The target is a nucleotidyltransferase family protein from Silicimonas sp., possibly a single domain of it, and the binder is a nanobody. The site is built around a helix and the loop that follows it, with neighboring loops, a second helix and the target's C-terminal tail around the edges.

Target sequence: MFVVIPAAGASRRMRGRDKLNETIHGHTVLQRQTNRALCLGCPVLVCLPEGGGGREHSLTGLSVEIVNVPDAAEGLGATLRAAARQALRKYPEDAMLVLLPDVPDITFTDIQSVQAAFKAAGGKTAARATDSKNAPGTPLILPPRVWHKFTELSGDRGGREALDGEKIIGVPLKDDRATRDLDTPEDWAEWRLKSDIPD

Starting nanobody: QVQLVESGGGLVQAGGSLRLSCAASGSDFRKYSMGWYRQAPGKQREVVATSSQLGIANYADSVKGRFTISRDNDKNTVDLQMNNLKPEDTADYYCRAALNLPGKRPLDYWGQGTQVTVSS

Structure prediction before any mutation:
């Protein structure tokens, strides 16, 4: 299994700030999610915009593979395409775990619960976290047969066309942690007032 | 290669405390993701706590608030402080070290384990 952290997208609603550089307990959101992924003991691919976009500083001293995404402005599909093309050379028979960097409430145990469901189903059926209302979120785990299709994604679809007709095991997580992303400074301010912020 | 040696296990009464220590060999300790795992008889091995390269901690829900993981990159140790112990914490406890190597399979090392028994 290898992890893909799609960190090449723009922070358009942050009014000049980069949401992946927001800090929690002295570490950026991107640092925290990357460190959590590294604790899984899997290869970790971090997708960055061309030139790094100022996010590469969050990865200093971390043993990750960088995926450069020069066409990241096309959307998440371009990012997943670049990740899949790079991963196909080294990990062609491994499952892909997609972990979004901007879902700060996801815990290490949450990721492992999705891994457990994927393994229990025989490793050939996709699995994903959902919120308590079954809205689809991350992590998302894809068998090789499915994520190999990402090599030909169009840039704006985020993998949906490759998932058409695929069975996906839903793993409901507590509350909305699987789907809660923080897109505005107001979202961040509200989130920081919570008493149960993960370490 | 890395060798991991656990210590500090033993018998303790419910409500008591223990401190486990894992000593790691090697000069590249700072690059490892460290963790404590446990396995009760007849059960699968499960995560207890992890400490990333930056010392960012993660905990299983069952131990959050009772257990604290800490690492010392100068002494090459990772410790697990276990407070308010319960009989269900009875298990073999294992230290894990994972080193990610870009473009290669990660290296994954396990200690031999230390037994913790919590009596009621």
């Amino acid at each position: 299994m290898f992890v893909v952290i799609p960190a090449a997208g723009a922070s358009r609603r942050m009014r000049g700030r980069d949401k992946l550089n927001e800090t929690i307990h002295g570490h950026t959101v991107l640092q925290r999610q990357t460190n959590r992924a590294l604790c899984l003991g899997c290869p970790v691919l971090v997708c960055l915009p061309e030139g790094g976009g100022g996010r590469e500083h969050s990865l200093t001293g971390l043993s990750v593979e960088i995926v450069n995404v020069p066409d990241a402005a096309e959307g998440l599909g371009a990012t997943l395409r670049a990740a899949a093309r790079q991963a196909l050379r080294k990990y062609p028979e491994d499952a892909m775990l997609v972990l979004l960097p901007d879902v700060p409430d996801i815990t290490f145990t949450d990721i492992q619960s999705v891994q457990a469901a994927f393994k229990a189903a025989g490793g050939k059926t996709a699995a994903r976290a959902t919120d308590s209302k079954n809205a689809p979120g991350t992590p998302l785990i894809l068998p090789p047969r499915v994520w190999h299709k990402f090599t030909e994604l169009s840039g704006d679809r985020g993998g949906r066309e490759a998932l058409d007709g695929e069975k996906i095991i839903g793993v409901p997580l507590k509350d909305d942690r699987a789907t809660r992303d923080l897109d505005t400074p107001e979202d961040w301010a509200e989130w920081r007032l919570k008493s149960d912020i993960p370490d | 290669q890395v060798q991991l040696v656990e210590s500090g296990g033993g018998l303790v009464q419910a409500g008591g405390s223990l401190r486990l220590s894992c000593a790691a060999s090697g000069s590249d300790f700072r690059k490892y993701s460290m963790g404590w795992y446990r396995q009760a008889p007849g059960k699968q091995r499960e995560v207890v706590a992890t400490s990333s390269q930056l010392g960012i901690a993660n905990y299983a829900d069952s131990v959050k608030g009772r257990f604290t993981i800490s690492r010392d990159n100068d002494k090459n140790t990772v410790d697990l402080q276990m407070n308010n112990l319960k009989p269900e914490d009875t298990a073999d406890y294992y230290c894990r070290a994972a080193l990610n190597l870009p473009g290669k399979r990660p290296l994954d090392y396990w200690g031999q384990g230390t037994q913790v028994t919590v009596s009621s």

Nothing here is measured in a lab: the structures are predicted, and each effect is judged from the computed interface. Residues are numbered sequentially along each chain, not by an antibody scheme. Each candidate is made from the best design so far, the reference, and compared with it.

What happens when CDR3 takes A98Y and N100P? Predicted binding is greatly reduced. In the reference, Ala98 just grazes the target's Gly41, while Asn100 rests on its Leu38 and makes a backbone hydrogen bond to its Ser63. The candidate cannot be placed reliably, so any cause is a guess: tyrosine may be too bulky, or proline may distort the loop.

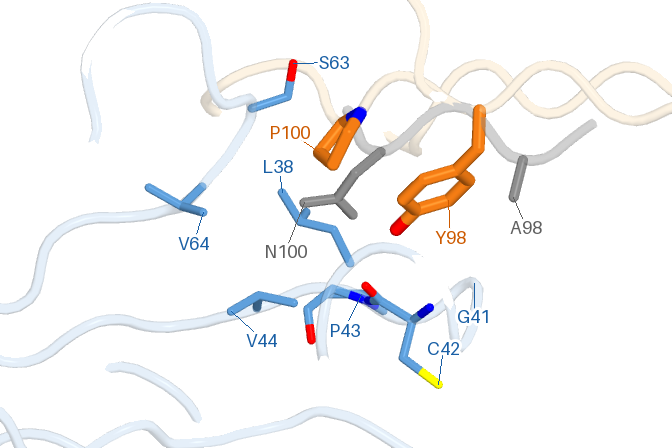
N100P and A98Y near target Leu38, Gly41 and Ser63, with old side chains in gray, new ones in orange and target residues in blue. Only one of the repeated predictions is pictured each time, with dashes for its possible hydrogen bonds; only those that persist from model to model count as bonds in the text.

How about L54I and I56L in CDR2, with A98S and N100D in CDR3? This is a large predicted loss. All four positions keep their partners, so their own contacts do not explain it. Elsewhere, the binder's Gln53 and Arg96 lose hydrogen bonds to the target backbone at Gly61 and Leu40, although its Lys104 gains a backbone bond to target Tyr91.

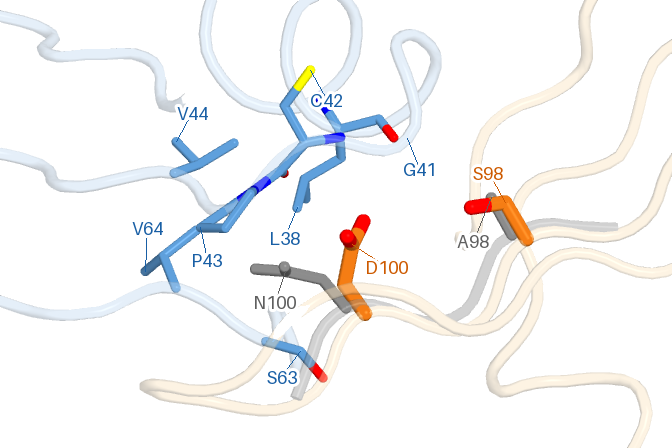
N100D and A98S beside target Leu38, Gly41 and Ser63.

What do S33V in CDR1, I56F in CDR2, and A98S and P106Y in CDR3 do together? Predicted binding is essentially unchanged. Position 33 moves from target Cys39 to Leu38, Phe56 adds target Gln31 to its neighbors, and Tyr106 adds hydrogen bonds to the target backbone at Gly41 and Cys42. The nanobody also shifts, giving up contacts that include its Thr50 against target Phe108, so gains and losses may cancel. The starting design remains the reference.

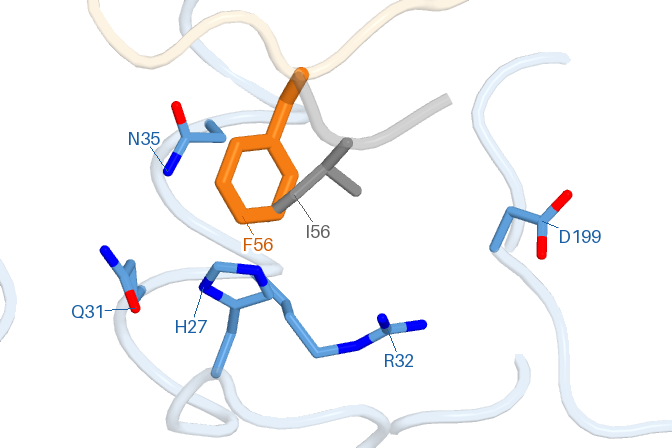
I56F among target His27, Gln31, Arg32 and Asn35.

What of the adjacent CDR2 mutations A57P and N58D? The pair is computed to be favorable. Asn58 hydrogen-bonds to target Arg36, and the negatively charged aspartate turns that into a salt bridge. It also lies against the target's Thr107 and Phe108 and bonds to the latter's backbone. Pro57 settles onto target Asp199, which alanine only brushes. The charge pairing is a plausible cause, though either mutation could contribute. Both carry forward in the new reference.

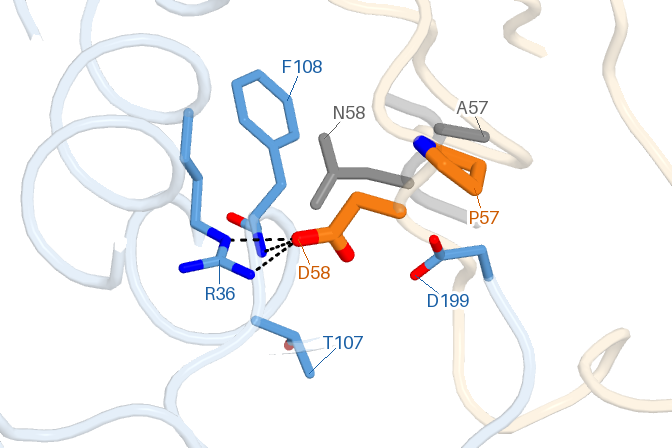
N58D and A57P with target Arg36, Thr107, Phe108 and Asp199.

How does a candidate with S52Q in CDR2 and G103N in CDR3 fare? Its predicted binding is much weaker. Ser52 hydrogen-bonds to target Asn35, whereas the longer glutamine spreads over Asn35, Arg36 and Cys39 without that bond, and the binder's Pro57 leaves target Asp199. Asn103 does gain a hydrogen bond to target Lys90. Position 52 may sit too close to the helix for a long side chain.

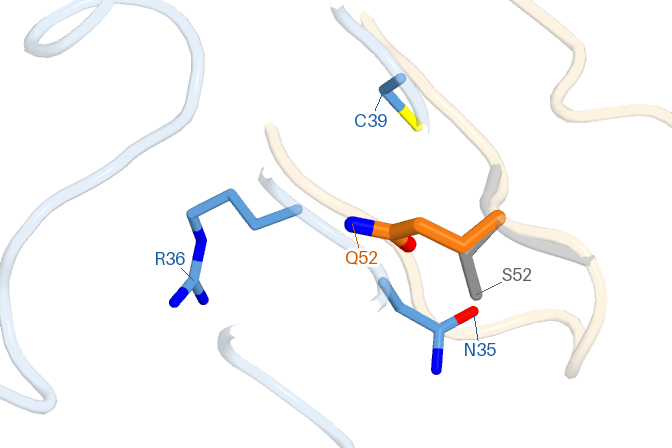
S52Q against target Asn35, Arg36 and Cys39.

What if D58N restores the original asparagine, alongside R105S in CDR3? The combination is expected to hurt considerably. The salt bridge to target Arg36 reverts to a hydrogen bond, and the contacts with target Thr107 and the Phe108 backbone disappear. Position 105 has no consistent partner before or after, which points toward the lost charge at 58 without clearing R105S.

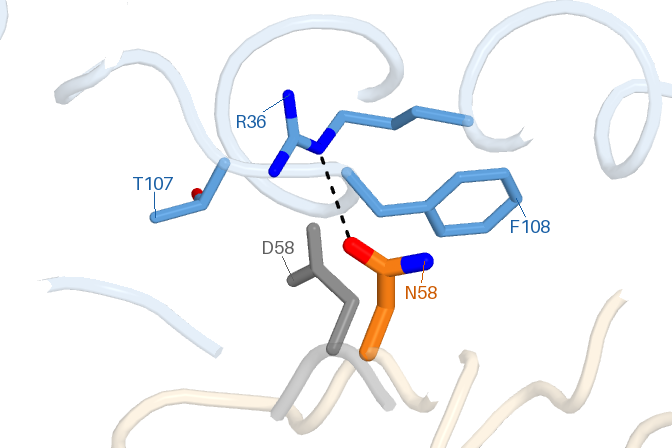
D58N next to target Arg36, Thr107 and Phe108.

And if D58N comes with Q53T and L54Q in CDR2 and K104R in CDR3? Predicted binding stays about level, and the reference is kept. The salt bridge goes again, as does Gln53's bond to target Gly61, while Arg104 only skims the surface. However, Asn58 holds on to the target's Phe108 backbone, and Gln54 forms hydrogen bonds to the target's Gln31, Asn35 and Thr60 backbone. These may offset the losses.

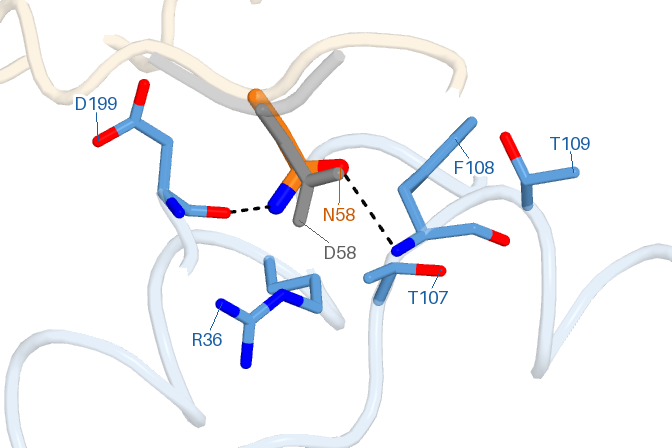
D58N with target Arg36, Thr107, Phe108 and Thr109.

What follows from S33M in CDR1 and I56A in CDR2? They are computed to be strongly unfavorable. Ile56 nestles against the target's His27, Arg32 and Asn35, but alanine hardly reaches Arg32, and neighboring Pro57 loses its contact too. Met33 adds target Leu38 to the existing Cys39 contact. Lost packing at 56 is a likely cost, and crowding at 33 could be another.

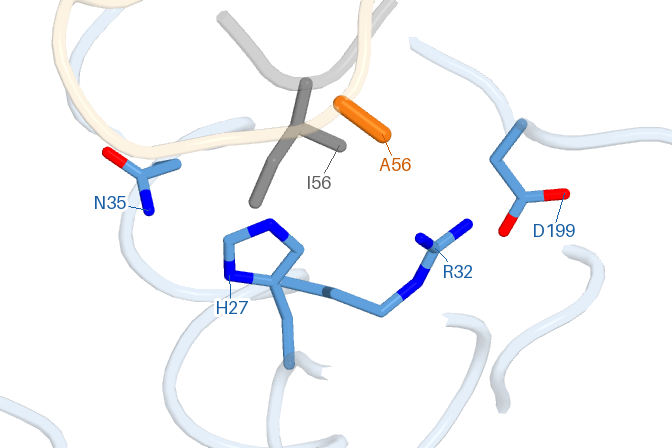
I56A facing target His27, Arg32 and Asn35.

Where do P57A and D58L take CDR2? To a large predicted loss. Leu58 touches the target's Arg36, Cys39, Phe108 and Asp199, but a hydrocarbon side chain can make neither the salt bridge nor the hydrogen bond. Ala57 nearly lets go of Asp199, and the binder's Ser33 and Ser52 lose packing against the helix. A new salt bridge from binder Lys64 to target Asp199 apparently cannot compensate.

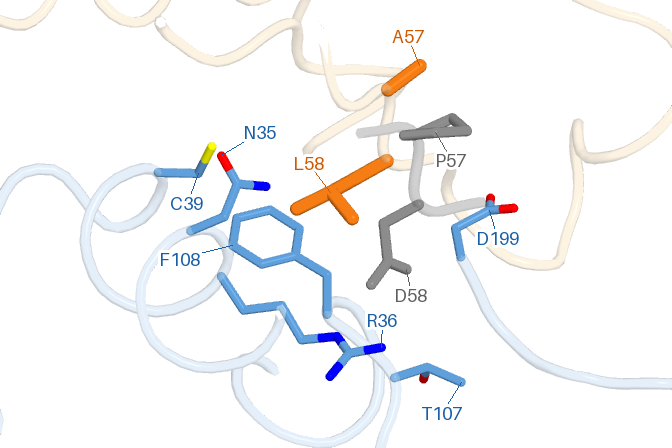
D58L and P57A near target Arg36, Cys39, Phe108 and Asp199.

What is the effect of T50W in CDR2 with R105K in CDR3? Predicted binding is sharply reduced. Tryptophan keeps threonine's contact with target Phe108 and adds Cys39, and neither residue at 105 has a stable partner. The contacts offer no clear explanation, though the large ring may be hard to accommodate.

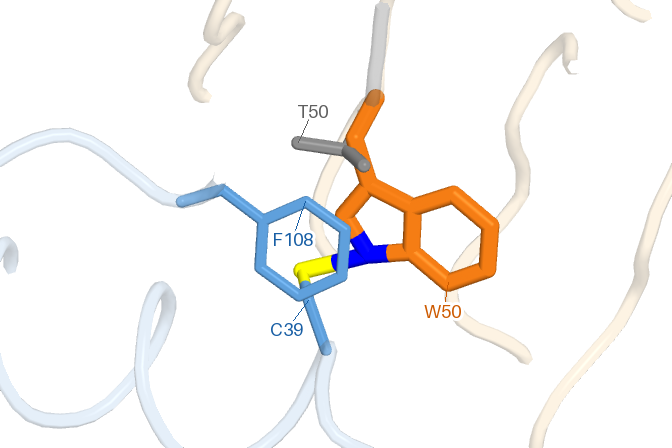
T50W beside target Cys39 and Phe108.

How do the hydrophobic swaps L54V and I56L play out in CDR2? They are computed to be roughly neutral and are not kept. Leu56 meets the same target residues as isoleucine, while position 54 trades the target's Gln31 and Asn35 for His27. Pro57 slips off target Asp199, suggesting that this contact is not essential.

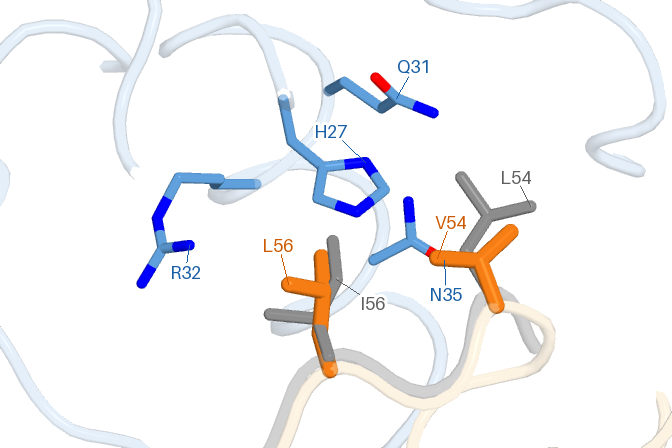
I56L and L54V among target His27, Gln31, Arg32 and Asn35.

What do L54Q and K104R do as a pair? Predicted binding is improved, and this candidate becomes the reference. Leu54 merely leans on the target's Gln31 and Asn35, both polar amides. Glutamine hydrogen-bonds to both and to the target's Thr60 backbone, and it also rests against Leu62. Position 104 makes no lasting contact either way, so the better polar match at 54 is the likelier source of the gain.

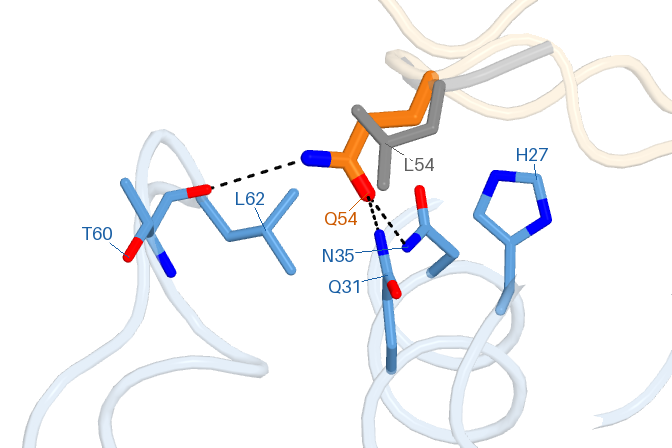
L54Q with target Gln31, Asn35, Thr60 and Leu62.

What about two aromatics, S33Y in CDR1 and Q54F in CDR2? Predicted binding is far weaker. Phe54 retains the contact with target Leu62 but none of glutamine's hydrogen bonds. Tyr33 extends from target Cys39 across Asn35 and Leu38, while the binder's Arg96 and Tyr37 lose bonds to the target's Leu40 backbone and Gln112. Both the missing polar contacts and the added bulk may matter.

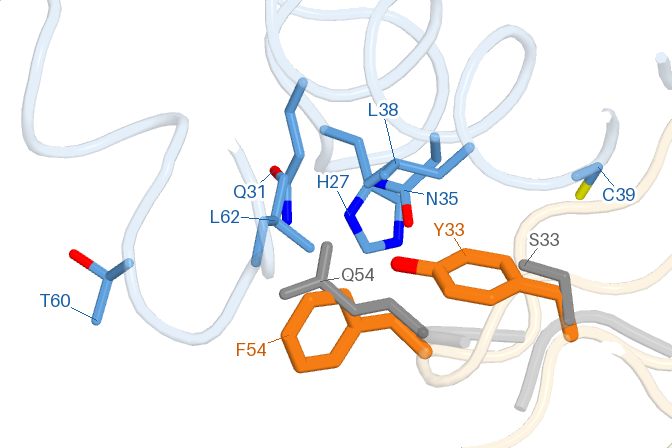
Q54F and S33Y near target Gln31, Asn35, Leu38, Cys39 and Leu62.

How does the design respond to S52Y in CDR2 and N100F in CDR3? These mutations are expected to hurt badly. In the reference, Ser52 bonds to target Asn35, and Asn100 lightly touches the target's Cys42, Pro43, Val44 and Ser63. No trustworthy arrangement emerges for the candidate, so its contacts are unknown. One or both rings may simply lack room.

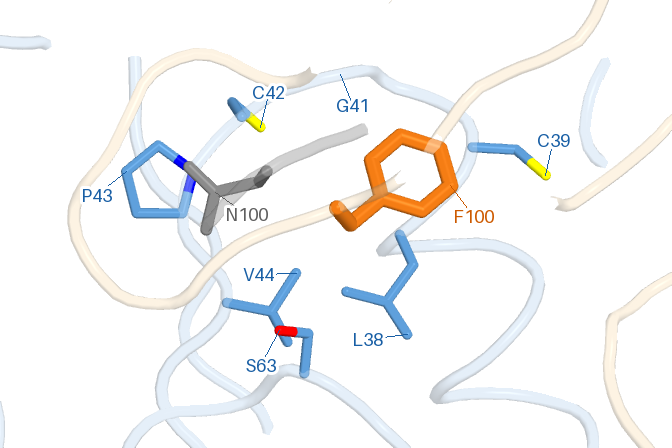
N100F by target Cys42, Pro43, Val44 and Ser63.

What comes of R30S and S33A in CDR1, Q53T in CDR2 and A98V in CDR3? The result is a predicted gain, and all four are kept. Val98 sits against target Gly41, which alanine scarcely reaches, and Ala33 preserves the contact with target Cys39. Thr53 gives up the bond to target Gly61, and position 30 has no regular partner. Elsewhere, the binder's Thr50 meets target Cys39, its Tyr59 meets Pro198, and its Asn100 bonds to the Leu38 backbone. A snugger fit around the end of the helix is plausible, but no single mutation can take the credit.

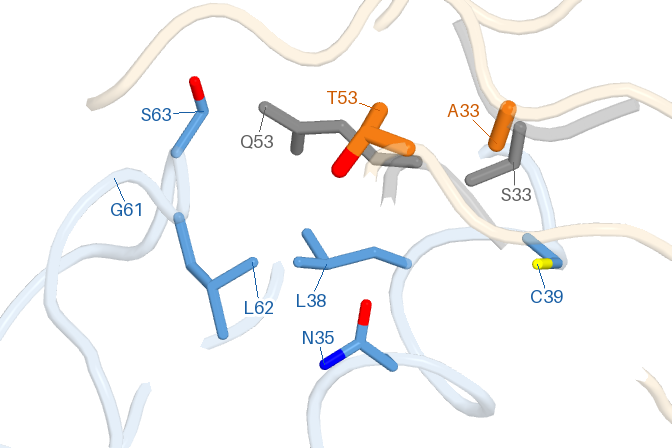
Q53T and S33A with target Asn35, Cys39, Gly61 and Leu62.

That candidate is the best overall. It carries R30S, S33A, Q53T, L54Q, A57P, N58D, A98V and K104R, and its predicted binding is much stronger than the starting design's, with a confidently modelled interface.

Final nanobody: QVQLVESGGGLVQAGGSLRLSCAASGSDFSKYAMGWYRQAPGKQREVVATSSTQGIPDYADSVKGRFTISRDNDKNTVDLQMNNLKPEDTADYYCRAVLNLPGRRPLDYWGQGTQVTVSS

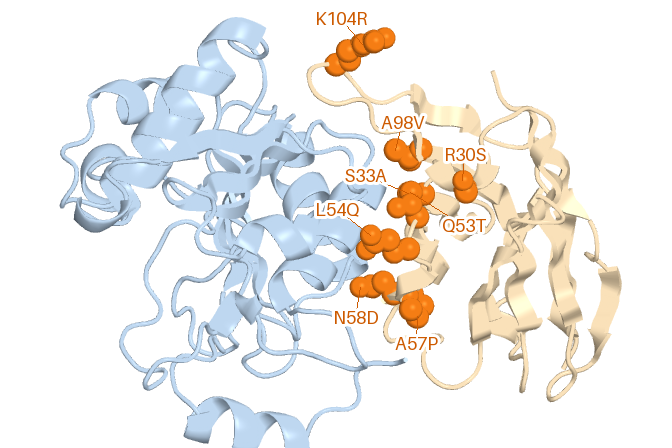
The final complex, with the target in pale blue, the binder in pale orange and side chains that differ from the start as orange spheres.

Because the mutations always come in groups, lessons about single positions are inferences. The predictions favor a CDR2 matched to the polar face of the target helix: aspartate at 58 to pair with Arg36, glutamine at 54 to bond with Gln31 and Asn35, and a small serine at 52 beside Asn35. They also favor a sizeable hydrophobic side chain at 56, against the target's His27, Arg32 and Asn35. Near the target's Cys39 and Gly41, they favor compact residues such as Ala33, Thr50 and Val98, with the binder's Arg96 and Asn100 bonding to the target backbone.

Large predicted losses accompany bulky residues at binder positions 33, 50, 52 and 98, alanine at 56, leucine at 58, phenylalanine at 54, and every replacement tried for Asn100. The same holds for both replacements of Arg105, which pairs with target Asp94 in the final model. Overall, the predictions favor well-matched charges and hydrogen bonds over larger side chains that simply touch more of the target.